Q: How does an antibody grip a helical surface crowded with glutamates, lysines and arginines, with hydrophobic side chains scattered among them? The target is a four helix bundle protein from Bacteroidota, and the binder is an antibody Fv.

Target: MEKRYDLEERLVQFAGESIKFCNSLGNTFAENHLKGQLIRSACGACLNYGEAQGAESKKDFAHKNGIVLKELKESRSTLKILAYSEFGDVKLRDVLLCETEELCAIFGRIITSARKNLGQ

Starting binder: VH: QVQLVQSGAEVKKPGSSVKVSCKASGGTFSDYTISWVRQAPGQGLEYLGMISGVSGTVKYNEKFKGRVTITADKSTSTAYMELSSLRSEDTAVYYCARHYLGPFYAESSRLYWGQGTMVTVSS VL: DVVMTQSPLSLPVTLGQPASISCRSSQSIDEEYGKYFFYWFQQRPGQSPRRLIYKVSNRDSGVPDRFSGSGSGTDFTLKISRVEAEDVGVYYCMQFVPGSSTFGQGTKLEIK

Predicted starting complex, target first:
């Protein structure tokens, strides 16, 4: 029987792997800035998802998951900038960038479904 | 359980194109990735590329970039691989496989293979 | 691009004896990263490939415990503690990277 994925655990792993990736960055001003941005947004996605699980209404749930999606989009943009600038470990960066595409798509579906339940 | 059913064998002339289909039965592609792999007669496995059912992201093996096009139709749960400008060296069995993309969640998930599609390129 | 080099390419084995297959990767990133992306596959004659080992050392569902995987860095090993007739086939290591996954050349296991 296939294991059902735990989305919270997936977000924790994404944040943790993003922190590990940041260890491959140098100490230039640009790299330190991008490192800070990535850590904040990746951790923010995970923490805001935890808050969304405690939502008091369907409207509140949709709003809080919108914040998660915002953080994931920021992480994706930061990783794209790192890729364009050729900073950090190439293989791990490409894996994380693909993971952000997957996570953005997942949360897009969650928000679409939540809005459908509200507007229907 | 999940079955991946591929289109039938094809015989093609050099310079033409082939499009192989891979349909999920008893399951879906929506939460999974479809990878394409080929095997020339008596040879090893060669990776072609993938498409994510989750994000729609497509990635190609650099060796085949420009000749391979991978697509999917979510409404029919069918993935496609098209190989253009065929050469005799492209004679192979072409497989699709369904799996999770991210290694973080694929610990116990099963990898399912299609039955293979023989493509013969001959003049 | 990563190159996966297997040895031996041909492995005749007596029934009931152990077998060992080596795989060397041209690149290593780190042990945790490489672990997540490293697999062993089995292809029995006339069949589609089958995942045998994932994450370097984890047996897939339905894989007998006589199969074990190990390794780190650039060097990985698949072991069969006692070869059985059903183990005949070709074994491949693979490193998975989206779009650029690479197989080893294969090791053909035969019964003497």
């Amino acid at each position: 029987m296939e294991k059902r994925y735990d989305l919270e655990e997936r977000l924790v792993q994404f944040a943790g792997e993003s922190i590990k990736f940041c260890n491959s960055l140098g100490n230039t001003f640009a790299e330190n800035h991008l490192k800070g941005q990535l850590i904040r947004s990746a951790c923010g996605a995970c923490l805001n998802y935890g808050e969304a699980q405690g939502a008091e209404s369907k409207k509140d749930f949709a709003h809080k998951n919108g914040i998660v999606l915002k953080e994931l989009k920021e992480s994706r943009s930061t990783l794209k900038i790192l890729a364009y600038s050729e900073f950090g470990d190439v293989k791990l960066r490409d894996v994380l960038l693909c993971e952000t595409e997957e996570l953005c798509a997942i949360f897009g579906r969650i928000i679409t479904s939540a809005r459908k339940n509200l507007g229907q | 359980q999940v079955q991946l059913v591929q289109s039938g064998a094809e015989v093609k002339k050099p310079g033409s194109s082939v499009k192989v289909s891979c349909k999920a039965s008893g399951g879906t592609f929506s939460d999974y990735t479809i990878s394409w792999v080929r095997q020339a007669p008596g040879q090893g496995l060669e990776y072609l590329g993938m498409i994510s059912g989750v994000s729609g992201t497509v990635k190609y093996n650099e060796k085949f970039k420009g000749r391979v096009t991978i697509t999917a139709d979510k409404s029919t749960s069918t993935a496609y691989m098209e190989l253009s400008s065929l050469r005799s060296e492209d004679t192979a069995v072409y497989y699709c496989a369904r799996h999770y993309l991210g290694p973080f969640y694929a610990e116990s998930s099963r990898l399912y293979w299609g039955q293979g599609t023989m493509v013969t390129v001959s003049s | 691009d990563v190159v996966m080099t297997q040895s031996p390419l041909s492995l005749p084995v007596t029934l009931g004896q152990p077998a060992s297959i080596s795989c060397r990767s041209s690149q290593s990133i780190d042990e945790e990263y490489g672990k997540y992306f490293f697999y062993w596959f089995q292809q029995r004659p006339g069949q589609s490939p089958r995942r045998l080992i994932y994450k370097v050392s984890n047996r897939d569902s339905g894989v007998p415990d006589r199969f074990s995987g190990s390794g780190s860095g650039t060097d990985f090993t698949l072991k069969i503690s006692r070869v059985e007739a059903e183990d005949v086939g070709v074994y491949y290591c693979m490193q998975f990277v989206p779009g650029s996954s690479t197989f080893g050349q294969g090791t053909k296991l035969e019964i003497k």

A: It has to cover nonpolar surface while finding partners for the charges it takes out of water. Every structure and binding outcome here is an in silico prediction, not a measurement. Binder residues are labelled heavy or light and numbered sequentially along each chain. Each mutant is built on and compared with the baseline, the best design so far.

Q: What does heavy p.Lys59Val do in CDR-H2?

A: It underperforms in silico by a wide margin. Heavy Lys59 has no consistent contact with the target, yet with valine the antibody cannot be placed reliably. The contacts don't explain why.

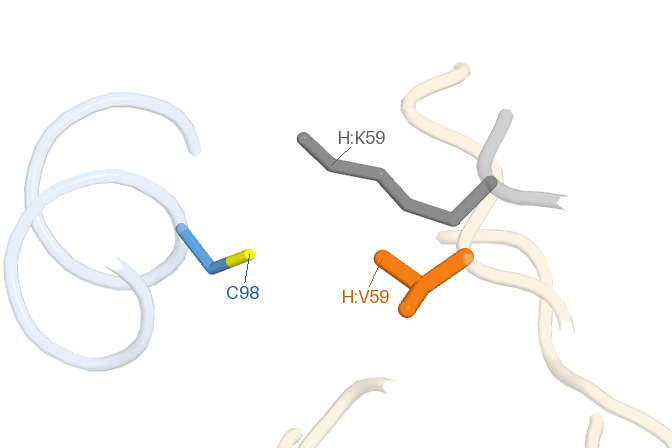
Heavy p.Lys59Val beside target Cys98, with the old side chain gray, the new one orange and the target blue. Here and below, any dashes link polar atoms that lie close in one sampled model; a bond that most other predictions lack is treated as absent in the text.

Q: And heavy p.Val54Ala, in the same loop?

A: This mutant greatly underperforms in silico. Heavy Val54 rests against target Glu102 and Ile106, while its backbone hydrogen-bonds to target Arg109. Alanine yields no convincing complex. It offers the same backbone groups, so the missing side-chain bulk is the likelier cause.

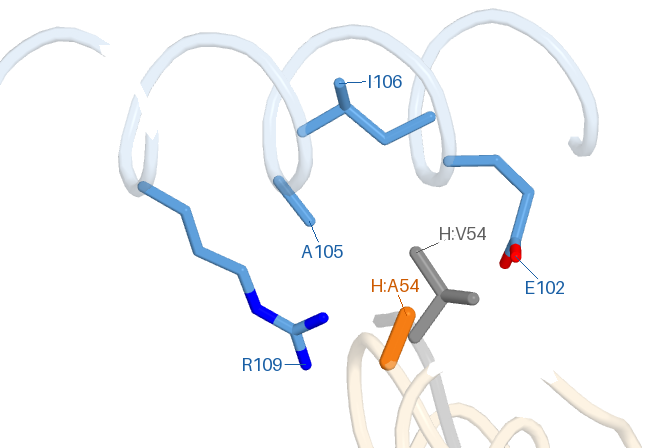
Heavy p.Val54Ala, overlaid on the earlier pose, with target Glu102, Ile106 and Arg109.

Q: What about its neighbor, heavy p.Ser55Asn?

A: In silico, it underperforms severely. Heavy Ser55 lies against target Glu101 and Glu102 and hydrogen-bonds to the latter. With asparagine, the docking becomes uncertain. An amide can donate hydrogen bonds too, but may be too large this close to the helix.

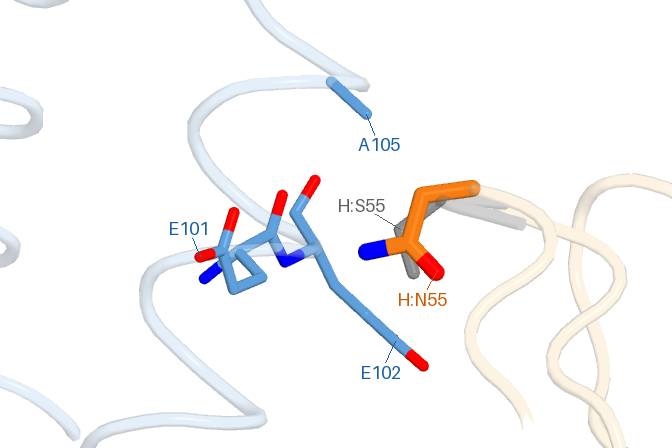
Heavy p.Ser55Asn with target Glu101, Glu102 and Ala105.

Q: How does heavy p.Gly102Ala fare in CDR-H3?

A: It far outperforms the start in silico and becomes the baseline. The glycine has no steady partner, whereas alanine grazes target Arg10 and Glu99. Heavy Leu101 gains packing against target Cys98, though heavy Tyr32 loses its packing with target Glu2, as does heavy Phe104 with target Gln13. These modest changes hardly account for the gain. Alanine allows fewer backbone conformations than glycine, so it may steady the loop.

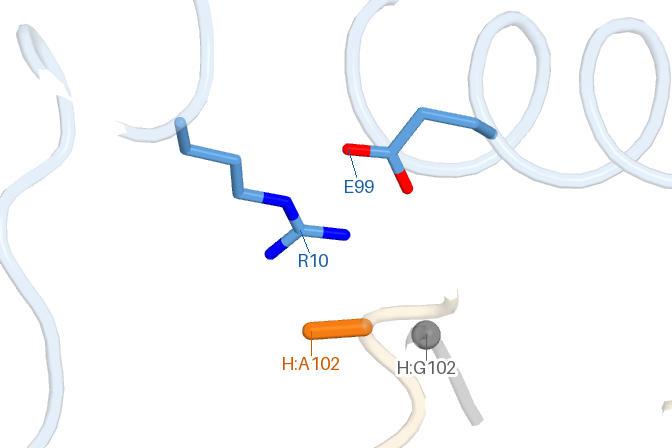
Heavy p.Gly102Ala with target Arg10 and Glu99.

Q: With that alanine kept, what comes of heavy p.Tyr105Pro?

A: It underperforms heavily in silico. In the baseline, this CDR-H3 tyrosine spreads across target Tyr5, Asp6, Glu9 and Gln13, while proline only brushes that glutamine. Losing the broad aromatic surface probably matters, and proline may also distort the loop.

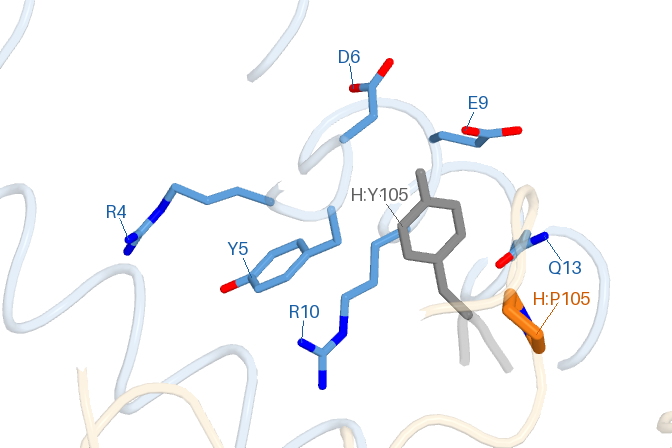
Heavy p.Tyr105Pro with target Tyr5, Asp6, Glu9 and Gln13.

Q: And heavy p.Phe104Glu, next door?

A: The mutant underperforms the baseline by a long way in silico. Heavy Phe104 sits against target Leu92, Val95 and Leu96, along with target Glu17 and Glu99. Glutamate leaves no dependable arrangement of the complex. It would put a negative charge on a hydrophobic patch bordered by acids, plausibly a mismatch with both.

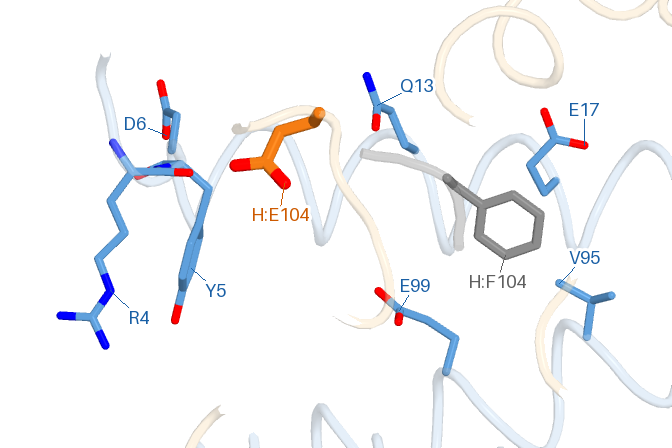
Heavy p.Phe104Glu, overlaid on the earlier pose, with target Glu17, Val95 and Glu99.

Q: Back in CDR-H2, what does heavy p.Ser52Gly do?

A: It underperforms in silico. Heavy Ser52 hydrogen-bonds to target Glu102, which glycine scarcely reaches, and the antibody shifts. New contacts appear, including a backbone hydrogen bond from heavy Val54 to that glutamate. However, heavy Leu101 loses its backbone bond to target Arg10 and its packing with target Glu102. The hydroxyl seems to help position the antibody on the helix.

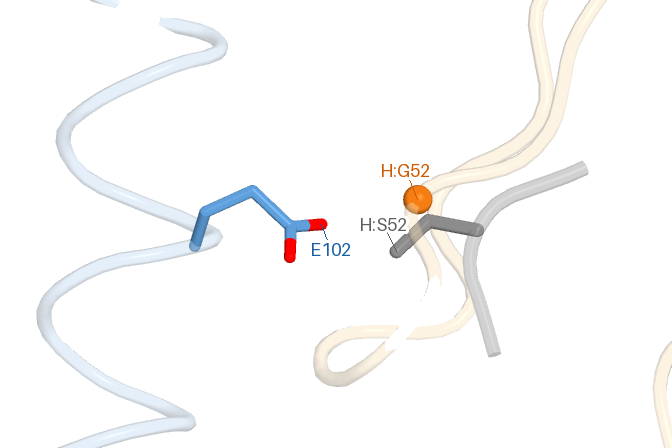
Heavy p.Ser52Gly with target Glu102.

Q: What happens with heavy p.Val54Tyr?

A: It underperforms drastically in silico. Valine's packing against target Glu102 and Ile106 gives way to a complex too uncertain to interpret. Since the smaller alanine also fares poorly, this spot appears to need a close match in size.

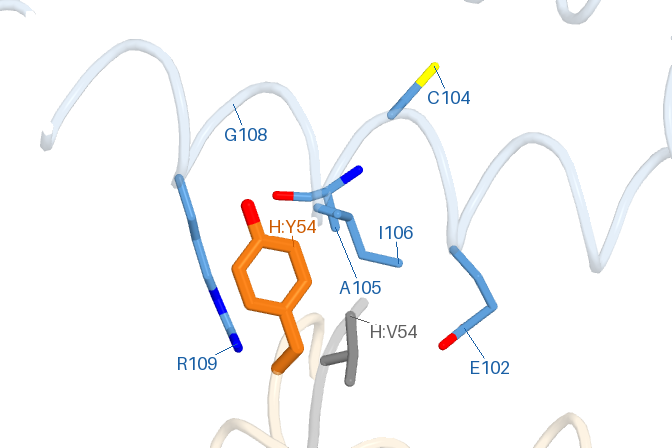
Heavy p.Val54Tyr, overlaid on the earlier pose, with target Glu102, Ala105 and Ile106.

Q: And heavy p.Ser52Glu?

A: In silico, this swap underperforms by a large margin. Serine donates a hydrogen bond to target Glu102, but with glutamate no trustworthy placement emerges. Glycine merely removes the donor, whereas glutamate also adds bulk and sets acid against acid, which could explain the steeper cost.

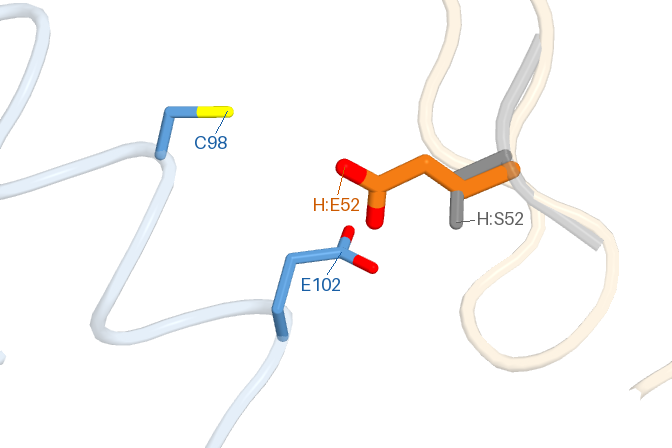
Heavy p.Ser52Glu, overlaid on the earlier pose, with target Cys98 and Glu102.

Q: In CDR-H1, how does heavy p.Asp31Ser compare?

A: It underperforms the baseline in silico. Heavy Asp31 forms salt bridges with target Arg4 and Arg109, while serine holds no lasting contact. Heavy Tyr105 gains a hydrogen bond to target Glu99, but other CDR-H3 contacts drop away. A neutral hydroxyl is probably a poor substitute for a charge beside these arginines.

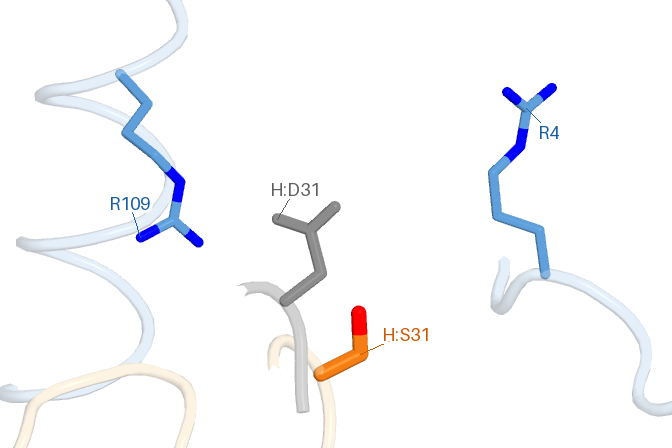
Heavy p.Asp31Ser with target Arg4 and Arg109.

Q: What about heavy p.Asp31Gln?

A: Glutamine underperforms sharply in silico. The salt bridges vanish again, and heavy Ser55 also loses its hydrogen bond to target Glu102. Light Tyr33 and Pro98 gain contacts, apparently without compensating. Both swaps suggest that the negative charge matters, and the disturbance in CDR-H2 may be why this one costs more.

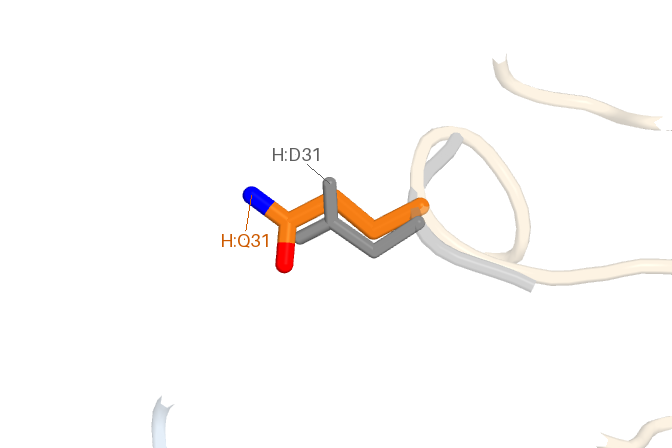
Heavy p.Asp31Gln, with the old binder laid onto the new pose and no target residue near enough to draw.

Q: What does heavy p.Ser108Ile do in CDR-H3?

A: It outperforms in silico and is carried forward alongside heavy Ala102. Serine skims target Lys3 and Arg4, and isoleucine skims only the lysine. More nonpolar surface might suit the lysine's hydrocarbon stem, but the contacts offer no clear explanation.

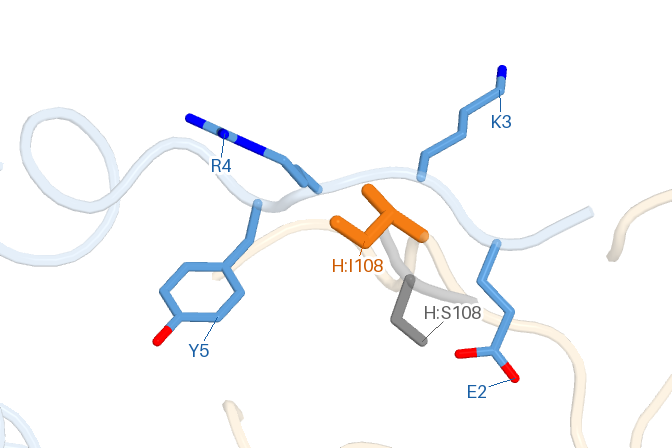
Heavy p.Ser108Ile with target Glu2, Lys3, Arg4 and Tyr5.

Q: How does light p.Glu32Asp fare in CDR-L1?

A: It roughly ties with the baseline in silico and is not kept. Light Glu32 forms a salt bridge with target Lys20, while the shorter aspartate makes only glancing contact with target Glu17 and Lys20. That bridge seems to contribute little, as often happens when water competes for the charges.

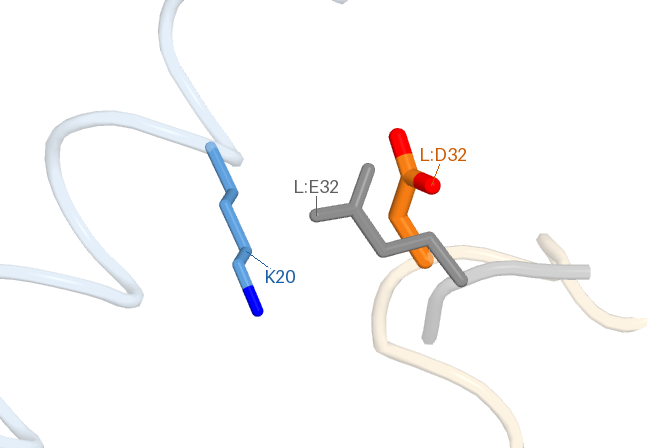
Light p.Glu32Asp with target Lys20.

Q: And light p.Tyr33Phe, beside it?

A: Performance in silico is about level, so tyrosine stays. Light Tyr33 hydrogen-bonds to the backbone of target Lys20 and leans on target Lys20 and Leu92. Phenylalanine lacks the hydroxyl and settles against target Leu92 and Val95, while light Gln95 loses a hydrogen bond to target Lys91. Hydrophobic packing may offset the polar losses.

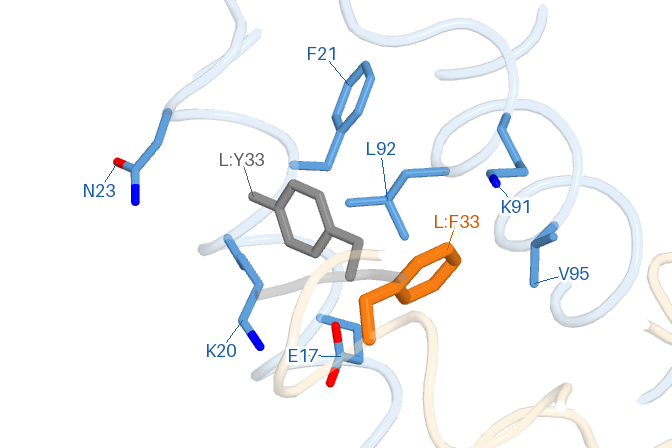
Light p.Tyr33Phe with target Lys20, Lys91, Leu92 and Val95.

Q: What is the result of heavy p.Ser55Tyr?

A: The mutant greatly underperforms in silico. Serine fits against target Glu101 and Glu102, bonding to the latter, but tyrosine leaves the binding mode unresolved. Like asparagine, it suggests that a hydrogen-bond donor is not enough here unless it is also small.

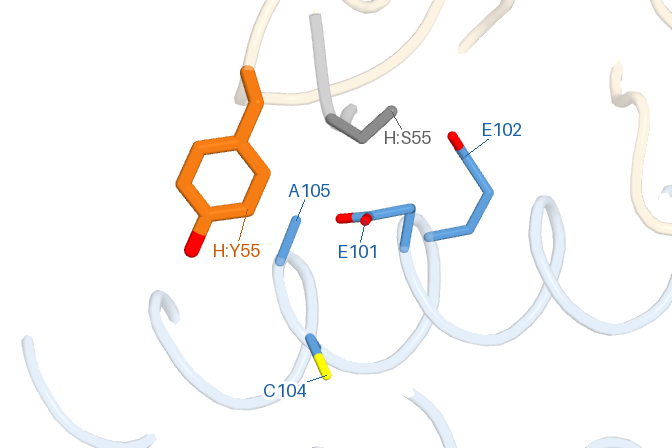
Heavy p.Ser55Tyr, overlaid on the earlier pose, with target Glu101, Glu102 and Ala105.

Q: What about heavy p.Leu111Trp, at the base of CDR-H3?

A: Tryptophan outperforms leucine in silico and joins the baseline. Neither keeps a contact with the target, so the effect is presumably indirect, perhaps through support of the loop. Heavy Lys59 now meets target Cys98, heavy Phe104 regains target Gln13, and heavy Asp31 trades its salt bridge with target Arg109 for one with target Arg4. Hydrogen bonds are lost from heavy Ser55 to target Glu102 and between the heavy Ser30 backbone and target Arg109.

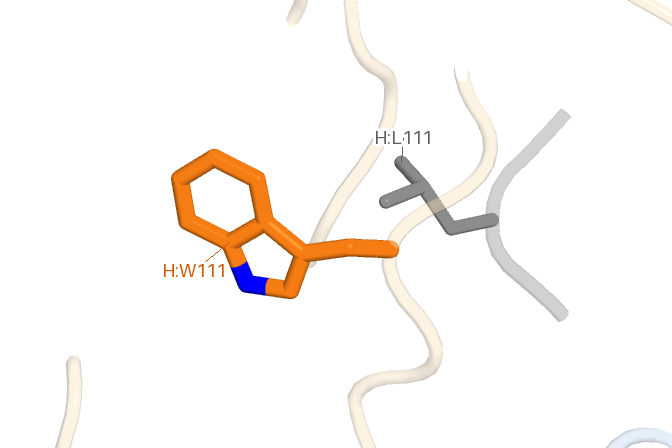
Heavy p.Leu111Trp, with no target residue near enough to draw.

Q: On that baseline, what does heavy p.Val54Ser do?

A: It underperforms steeply in silico. Valine still nestles against target Glu102 and Ile106, and serine gives no credible docking. Taken with alanine and tyrosine, this points to a need for a compact, branched, nonpolar side chain.

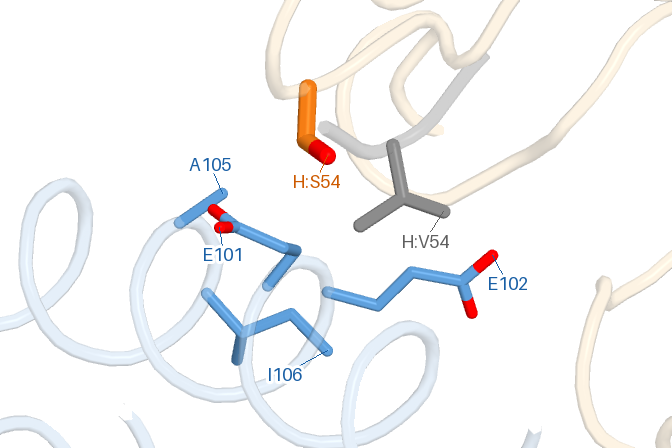
Heavy p.Val54Ser with target Glu101, Glu102, Ala105 and Ile106.

Q: Which design ranks highest overall?

A: The one carrying heavy p.Gly102Ala + p.Ser108Ile + p.Leu111Trp, all in CDR-H3. It far outperforms the start in silico, and its interface is predicted with confidence. In this complex, heavy Ile108 lies against target Lys3 and Tyr5.

Its sequence: VH: QVQLVQSGAEVKKPGSSVKVSCKASGGTFSDYTISWVRQAPGQGLEYLGMISGVSGTVKYNEKFKGRVTITADKSTSTAYMELSSLRSEDTAVYYCARHYLAPFYAEISRWYWGQGTMVTVSS VL: DVVMTQSPLSLPVTLGQPASISCRSSQSIDEEYGKYFFYWFQQRPGQSPRRLIYKVSNRDSGVPDRFSGSGSGTDFTLKISRVEAEDVGVYYCMQFVPGSSTFGQGTKLEIK

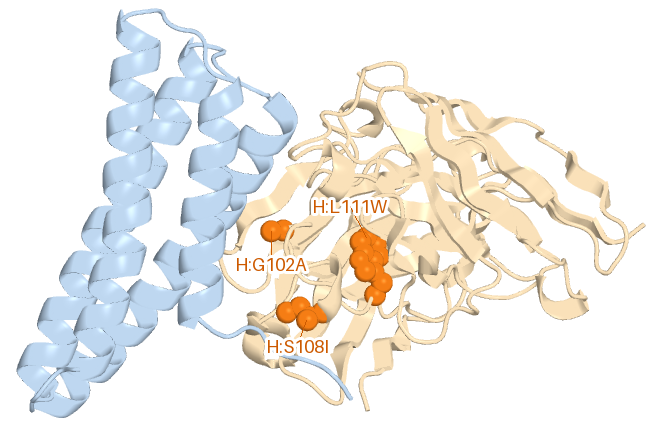
The whole final complex, with the target pale blue, the binder pale orange and the side chains that differ from the start as orange spheres.

Q: So what does this target want from a binder?

A: The predictions favor aromatic rings in CDR-H3: heavy Phe104 on the patch of target Leu92, Val95 and Leu96, and heavy Tyr105 against target Arg10, Gln13 and Glu99. In the same loop they prefer heavy Ala102, Ile108 and Trp111, which may help as much by shaping it as by any direct contact.

Around target Glu102, they favor small hydroxyl side chains at heavy Ser52 and Ser55, with heavy Val54 reaching target Ile106. Heavy Asp31 supplies a negative charge for the target's arginines, and heavy Lys59 is preferred to valine for unclear reasons. CDR-L1 tolerates conservative swaps at light Glu32 and Tyr33.

For predicted binding, the things to avoid are acids facing the target's glutamates, extra bulk at the CDR-H2 serines, shrinking or enlarging heavy Val54, neutralizing heavy Asp31, and removing the ring of heavy Phe104 or Tyr105.